Researcher: Which surface of the target, large ribosomal subunit protein eL33, does this nanobody cover?

The target sequence is: MEAVISNFRSGRHNQVTNQMILLIDGIDKKEKTKDLMGKKVTWKSPKGKELRGEIIRAHGNKGAVRARFETGMPGQSIGTKVIIK

The starting nanobody is: QVQLVESGGGMVQPGGSLRLSCAASGFTFSYYVDSWVRRAPGKGPEWVSYIFSRTGQRVYADSVKGRFTISRDNAKNTLYLQMNSLKPEDTALYYCARTDMSGGGRTYWGQGTQVTVSS

The predicted pose of the binder on its target:
């Protein structure tokens, strides 16, 4: 299943660069996100490098989720696709 | 030869309105997300709004909710951003993007259109 990266997770004073907010087509309520927790996510850079993460919690009440990646994510990932397994 | 071309930027006073357009051509895929992303001077990219091609689901950043509306005219293959109640902090270069949500798909970007909100 596919998702789009909407932004970095915001901290109190700065962005948390290894945590990203994901938006998934057709998932528009928090209760629809329950089966997504723990699923693996993969982002592929334009050069083909894969960065991996995991869905760790719901974000808000409108179906967004937060994923934690193993490394900091580049700003160019905003607006791009990830794969959820 | 895919192409996204933004237009409709300009200078307006605080409280004013603008409508941005993004004309799409050459795309062959049918499952995608259209988005508006902006860059203010000296800042990194900030997403503004998404619209999903399958469901029409729309999502807005908190900073623009209630003021901006994303829409799409499928007959014209054109994405819009209606911006109302503009503030100086909305000053930025606004890009549209189309992300192919199928298999090995990628993101395509327009050139950007400048929006300047000042007295």

Modeller: It covers a patch of strands and adjoining loops, including target Glu2 to Ser6, Leu23 to Gly26 and Gly79 to Lys81. Numbering runs sequentially along each chain, not by an antibody scheme. Every structure and effect described here is a computer prediction, not a measurement. Each mutant is compared with the parent sequence, meaning the best design up to that point.

Researcher: What does Val59→Leu do in CDR2?

Modeller: Computed binding stays about the same, so the parent sequence keeps valine. Either side chain rests against target Leu23, and the extra carbon finds no new partner.

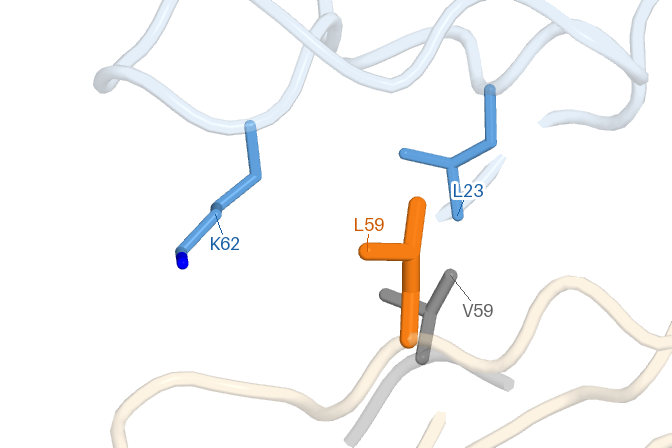
Val59→Leu beside target Leu23 and Lys62, with the old side chain in gray, the new one in orange and target residues in blue. The close-ups each come from a single predicted structure, whose polar contacts are dashed; the text counts only contacts that most of the models share.

Researcher: And Gly104→Tyr, in CDR3?

Modeller: Predicted affinity is essentially unchanged, and the edit is not kept. Glycine only grazes target Lys81, and tyrosine, for all its size, does no more.

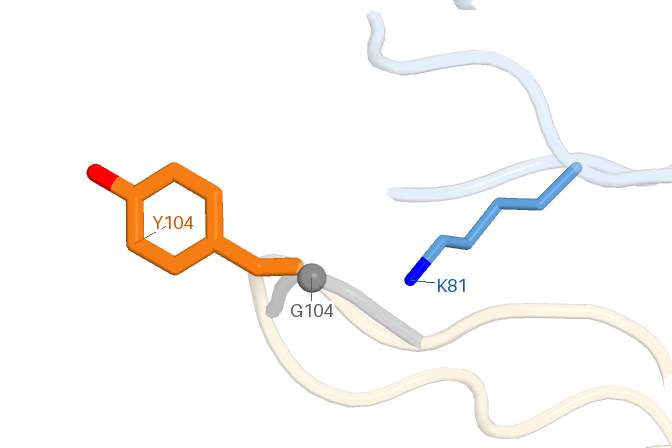
Gly104→Tyr with target Lys81.

Researcher: What about Gly104→Ser?

Modeller: Computed binding goes up, and this mutant becomes the parent sequence. Serine gives up the faint touch on target Lys81 and has no lasting partner, so its own contacts don't explain the gain. Elsewhere, binder Tyr31 gains a hydrogen bond to target Asp25, binder Trp47 shifts its packing from target Ser6 to Gly79, and binder Tyr50 bonds to the backbone of target Ser6 instead of Gly79. The effect may be indirect, through a change in how the nanobody sits.

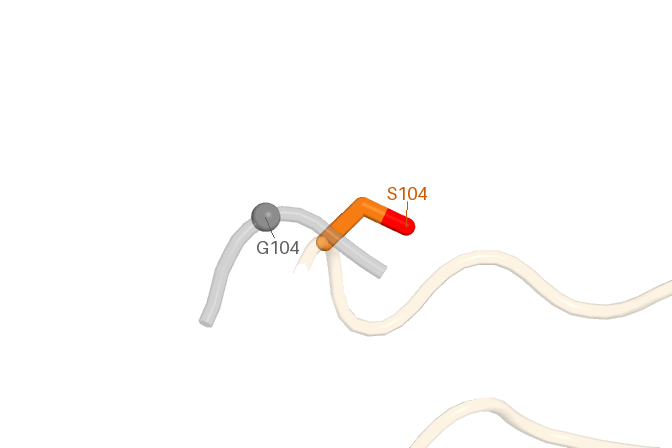
Gly104→Ser, with the old binder laid onto the new pose and no target residue near enough to draw.

Researcher: How does its neighbour respond to Gly105→Tyr?

Modeller: Predicted affinity decreases. Glycine lightly brushes target Thr80 and Lys81, whereas tyrosine lies against target Trp43, Lys44, Lys81 and Ile83. Meanwhile, framework Trp47 of the binder leaves target Ile78 and Gly79 for Ser6 and Leu23. Making room for the ring may disturb the rest of the interface.

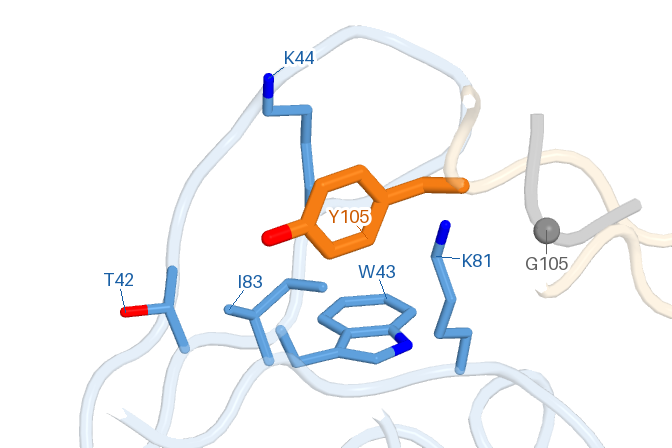
Gly105→Tyr among target Thr42, Trp43, Lys44, Lys81 and Ile83.

Researcher: And Gly105→Phe?

Modeller: Computed binding goes down here too. Phenylalanine reaches the same target residues as tyrosine, and binder Trp47 again leaves target Ile78 and Gly79. That suggests the trouble is bulk rather than tyrosine's hydroxyl.

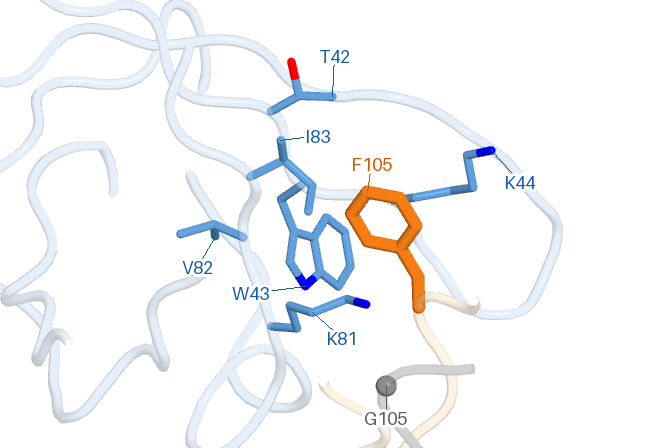
Gly105→Phe among target Trp43, Lys44, Lys81 and Ile83.

Researcher: In CDR2, what comes of Tyr50→Lys?

Modeller: A decrease in predicted affinity. Tyrosine covers target Val4, Ser6 and Leu23 and hydrogen-bonds to the Ser6 backbone, while lysine retains only Val4. A flexible, charged chain is probably a poor substitute for a ring on this largely nonpolar patch.

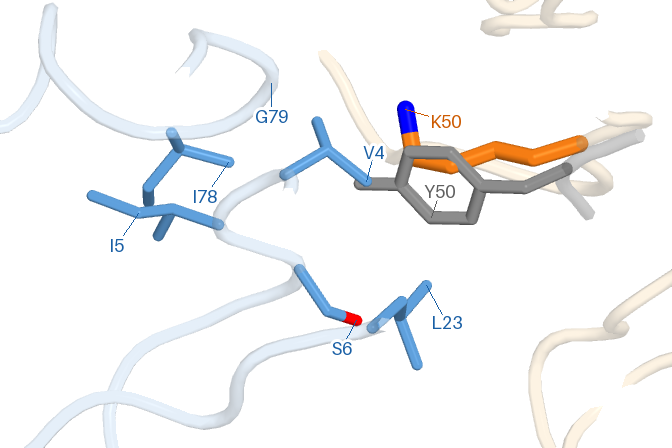
Tyr50→Lys facing target Val4, Ser6, Leu23 and their neighbours.

Researcher: How about Tyr50→His?

Modeller: Computed binding goes down. Histidine holds on to target Leu23 but loses Val4 and Ser6, including the backbone hydrogen bond. Its ring is aromatic, but seems too small or too polar for the site.

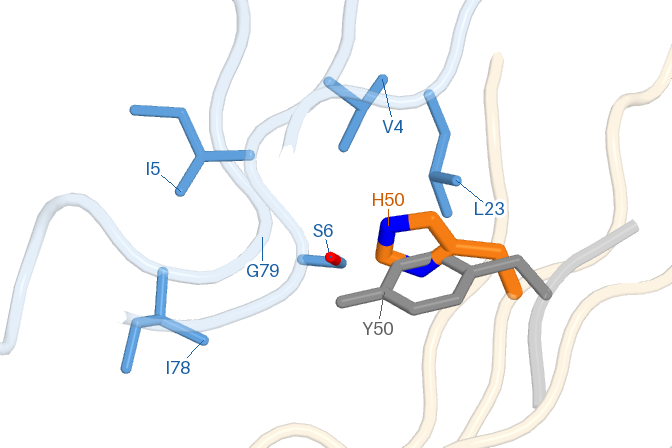
Tyr50→His with target Val4, Ser6, Leu23, Ile78 and Gly79.

Researcher: What does Gly105→Leu give in CDR3?

Modeller: Lower predicted affinity, so glycine stays. Leucine leans on target Lys44 in place of glycine's light touch on Thr80 and Lys81, and a backbone hydrogen bond to target Lys81 passes from binder Gly103 to Ser104. Aromatic and aliphatic replacements both fare worse, which suggests that this loop needs glycine's small size or backbone freedom.

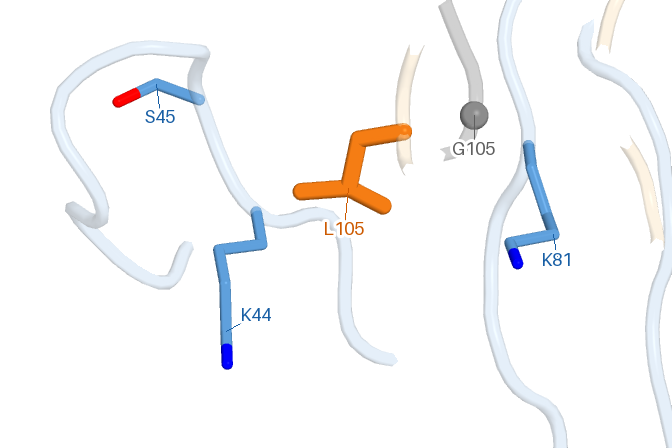
Gly105→Leu near target Lys44, Ser45 and Lys81.

Researcher: What happens with Phe52→Trp in CDR2?

Modeller: Computed binding goes down. Phenylalanine sits on target Val4, Leu23, Ile24 and Asp25, and tryptophan keeps these while adding Ala3. However, binder Tyr50 loses its hydrogen bond to the target Ser6 backbone, and binder Gln57 comes away from target Asp28. The larger ring may unsettle its neighbours in this parent sequence.

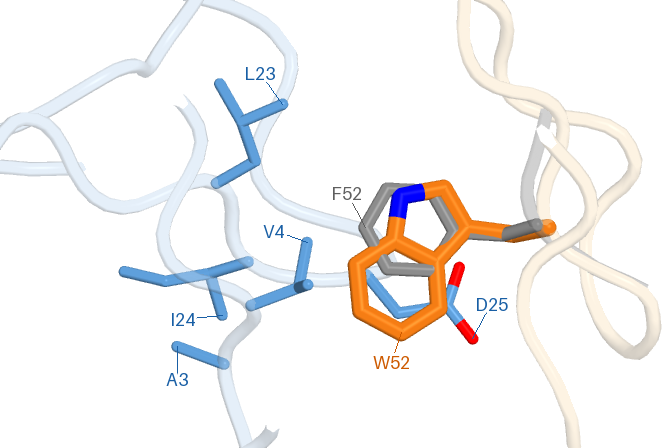
Phe52→Trp against target Ala3, Val4, Leu23, Ile24 and Asp25.

Researcher: And Thr55→Asn, in the same loop?

Modeller: Predicted affinity decreases. Both residues hydrogen-bond to target Asp25, but only threonine also fits snugly against it, perhaps thanks to its branched shape. Binder Tyr50 also loses its bond to target Ser6, and binder Gln57 its contact with target Asp28, so the cost may not be purely local.

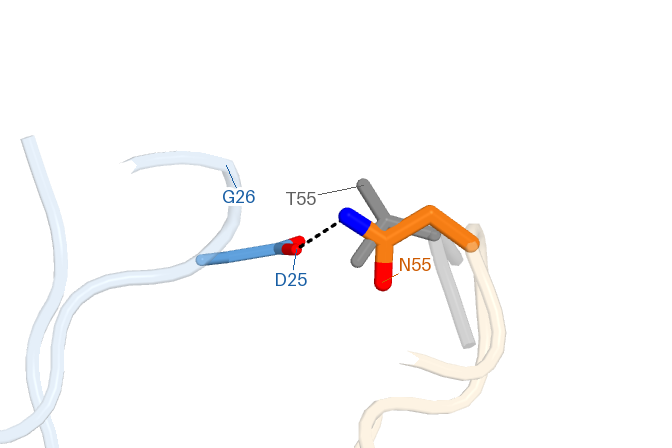
Thr55→Asn beside target Asp25 and Gly26.

Researcher: How does Tyr50→Trp fare?

Modeller: Predicted affinity increases, and Trp50 joins Ser104 in the parent sequence. Tryptophan lies across target Ser6 and Leu23, without tyrosine's Val4 contact or its hydrogen bond to the Ser6 backbone. That bond therefore looks dispensable. Taken with lysine and histidine, the likely preference is for a broad aromatic face that spans both Ser6 and Leu23.

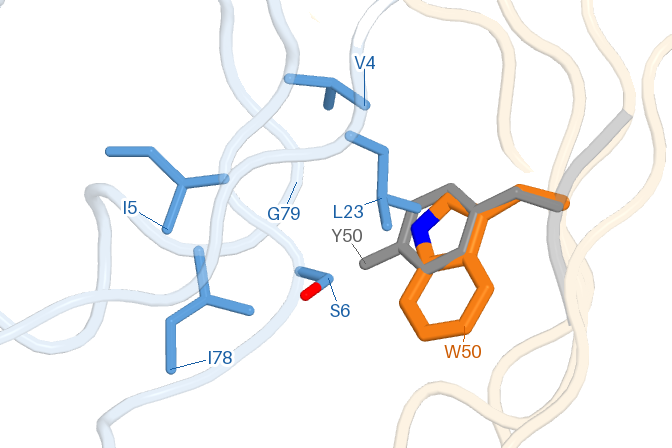
Tyr50→Trp facing target Val4, Ser6, Leu23, Ile78 and Gly79.

Researcher: What is the effect of Phe52→Ile?

Modeller: Computed binding goes down sharply. The mutant cannot be placed reliably on the target, so there are no new contacts to read. Phenylalanine's flat ring covers target Val4 and Leu23 to Asp25, and a shorter, branched side chain presumably cannot, however hydrophobic it is.

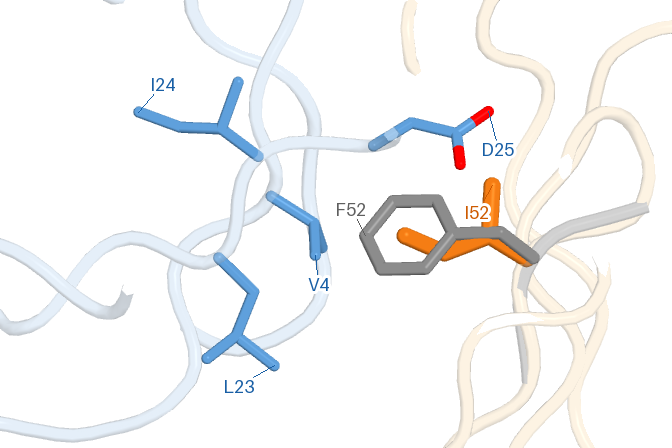
Phe52→Ile laid onto the earlier design's pose, with target Val4, Leu23, Ile24 and Asp25.

Researcher: In CDR3, what about Thr107→Tyr?

Modeller: Computed binding goes up, and the edit is carried forward. Threonine hydrogen-bonds to the backbone of target Gly79, whereas tyrosine rests on Gly79 and Thr80. Glycine leaves the target backbone exposed, which plausibly suits a flat ring. More of CDR3 engages as well: the backbones of binder Met101 and Gly105 gain hydrogen bonds to target Lys81, and binder Arg106 meets target Pro46.

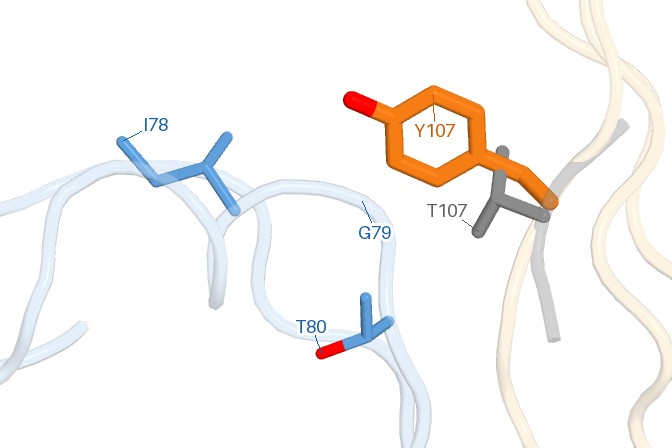
Thr107→Tyr beside target Ile78, Gly79 and Thr80.

Researcher: And Asp100→Trp, also in CDR3?

Modeller: Predicted affinity decreases. Both side chains only skim target Lys81, so the contacts offer no explanation. Aspartate might help shape the loop, but that is conjecture.

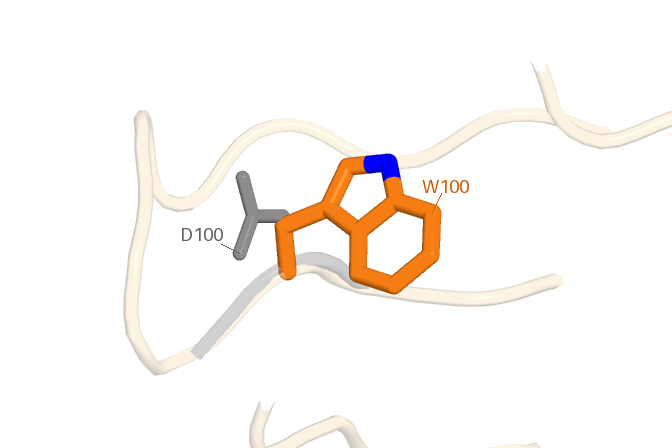
Asp100→Trp, with no target residue close enough to draw.

Researcher: What does Arg54→Lys do in CDR2?

Modeller: Computed binding holds roughly level, and arginine stays. Each makes only glancing contact with target Asp25, and the positive charge is preserved, so the target probably sees little difference.

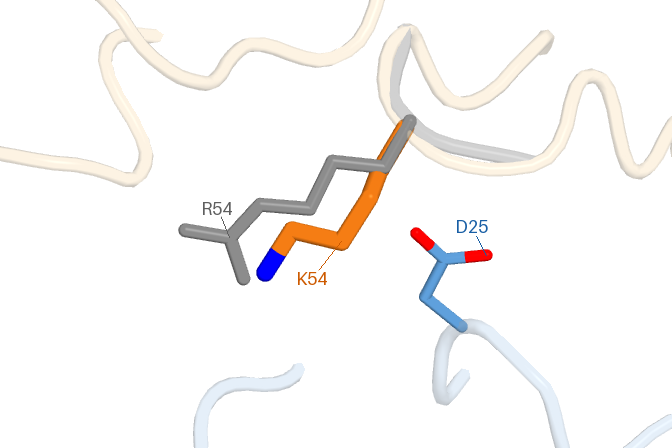
Arg54→Lys near target Asp25.

Researcher: How about Thr99→Ser in CDR3?

Modeller: This mutant's predicted affinity decreases. Serine preserves the hydrogen bond to the backbone of target Gly79 but no longer presses against Thr80. The two side chains differ by a methyl group, which appears to supply useful packing.

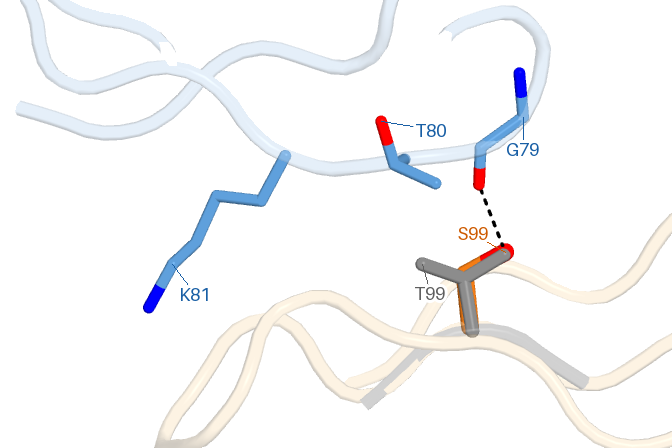
Thr99→Ser with target Gly79, Thr80 and Lys81.

Researcher: What follows from Thr55→Asp in CDR2?

Modeller: A large drop in computed binding, with no trustworthy bound arrangement to inspect. Threonine hydrogen-bonds to target Asp25 and nestles against it. Aspartate would put a negative charge beside that carboxylate and remove a hydrogen-bond donor, so repulsion is a likely reason it fares so poorly, while neutral asparagine costs less.

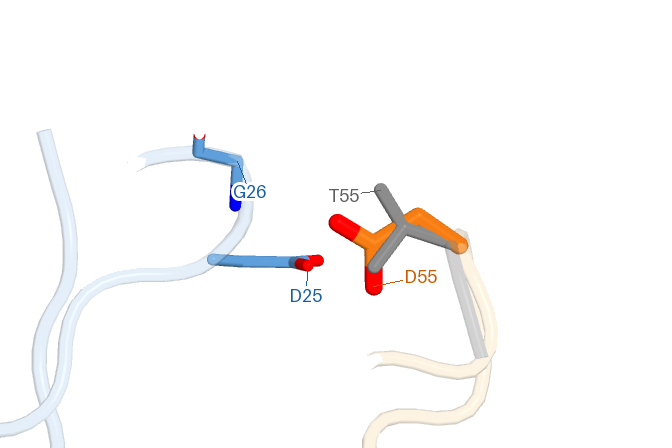
Thr55→Asp laid onto the earlier design's pose, with target Asp25 and Gly26.

Researcher: And Thr99→Ile in CDR3?

Modeller: Predicted affinity decreases steeply. Isoleucine touches target Thr80 and Lys81 but has no hydroxyl to bond with the Gly79 backbone. Other contacts go too: binder Gly105 with target Lys81, binder Arg106 with target Pro46, and binder Phe52 with target Val4. Alongside the serine result, this suggests a tight site that uses both threonine's hydroxyl and its methyl.

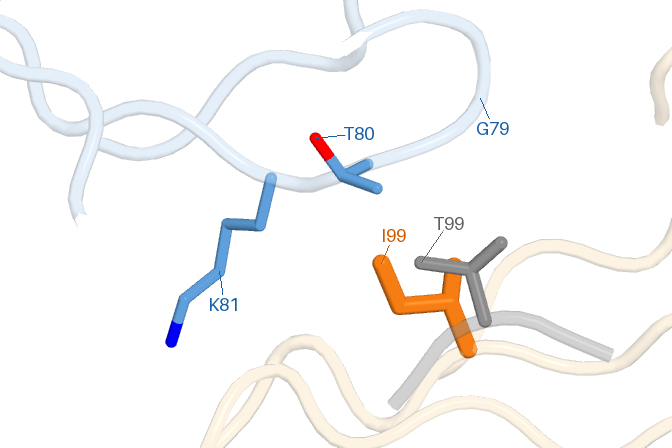
Thr99→Ile with target Gly79, Thr80 and Lys81.

Researcher: What does Phe52→Trp do in the current parent sequence?

Modeller: Computed binding is about unchanged, so phenylalanine stays. Both rings cover target Val4, Leu23, Ile24 and Asp25, and nothing is lost elsewhere. The same edit is unfavorable without binder Trp50 and Tyr107, so its effect seems to depend on context, though neither residue can be singled out as the cause.

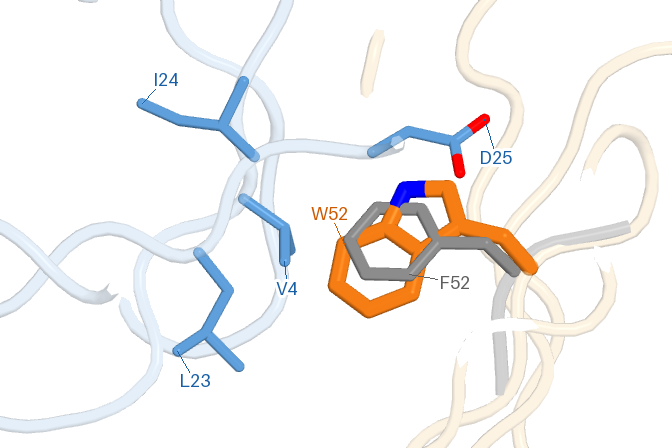
Phe52→Trp against target Val4, Leu23, Ile24 and Asp25.

Researcher: Which design is best overall?

Modeller: The mutant carrying Tyr50→Trp/Gly104→Ser/Thr107→Tyr. Its predicted affinity is far higher than that of the starting nanobody, and its interface is modelled with confidence.

Its sequence is: QVQLVESGGGMVQPGGSLRLSCAASGFTFSYYVDSWVRRAPGKGPEWVSWIFSRTGQRVYADSVKGRFTISRDNAKNTLYLQMNSLKPEDTALYYCARTDMSGSGRYYWGQGTQVTVSS

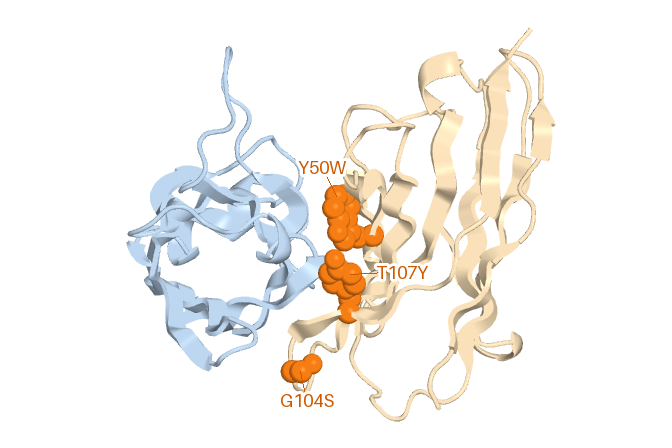
The whole final complex, with the target in pale blue, the binder in pale orange and the side chains that differ from the start as orange spheres.

Researcher: So what does this target want from a binder?

Modeller: The predictions favor broad aromatic side chains over the patch formed by target Val4, Ser6 and Leu23, with tryptophan at binder position 50 and phenylalanine at 52. They also favor tyrosine at binder position 107 over target Gly79 and Thr80, while binder Trp47 covers target Ile78 and Gly79.

Threonine is preferred at binder positions 55 and 99, where it both hydrogen-bonds and packs, at target Asp25 in the first case and Gly79 and Thr80 in the second. CDR3 holds target Lys81 largely through its backbone, and does best with serine at 104 and glycine at 105.

The binder changes to avoid, going by computed binding, are above all a negative charge at 55 and isoleucine at 52 or 99. Bulk at 105, lysine or histidine at 50, asparagine at 55, serine at 99 and tryptophan at 100 also carry a cost. Touching more of the target is not in itself favored, particularly when existing contacts are displaced in the process.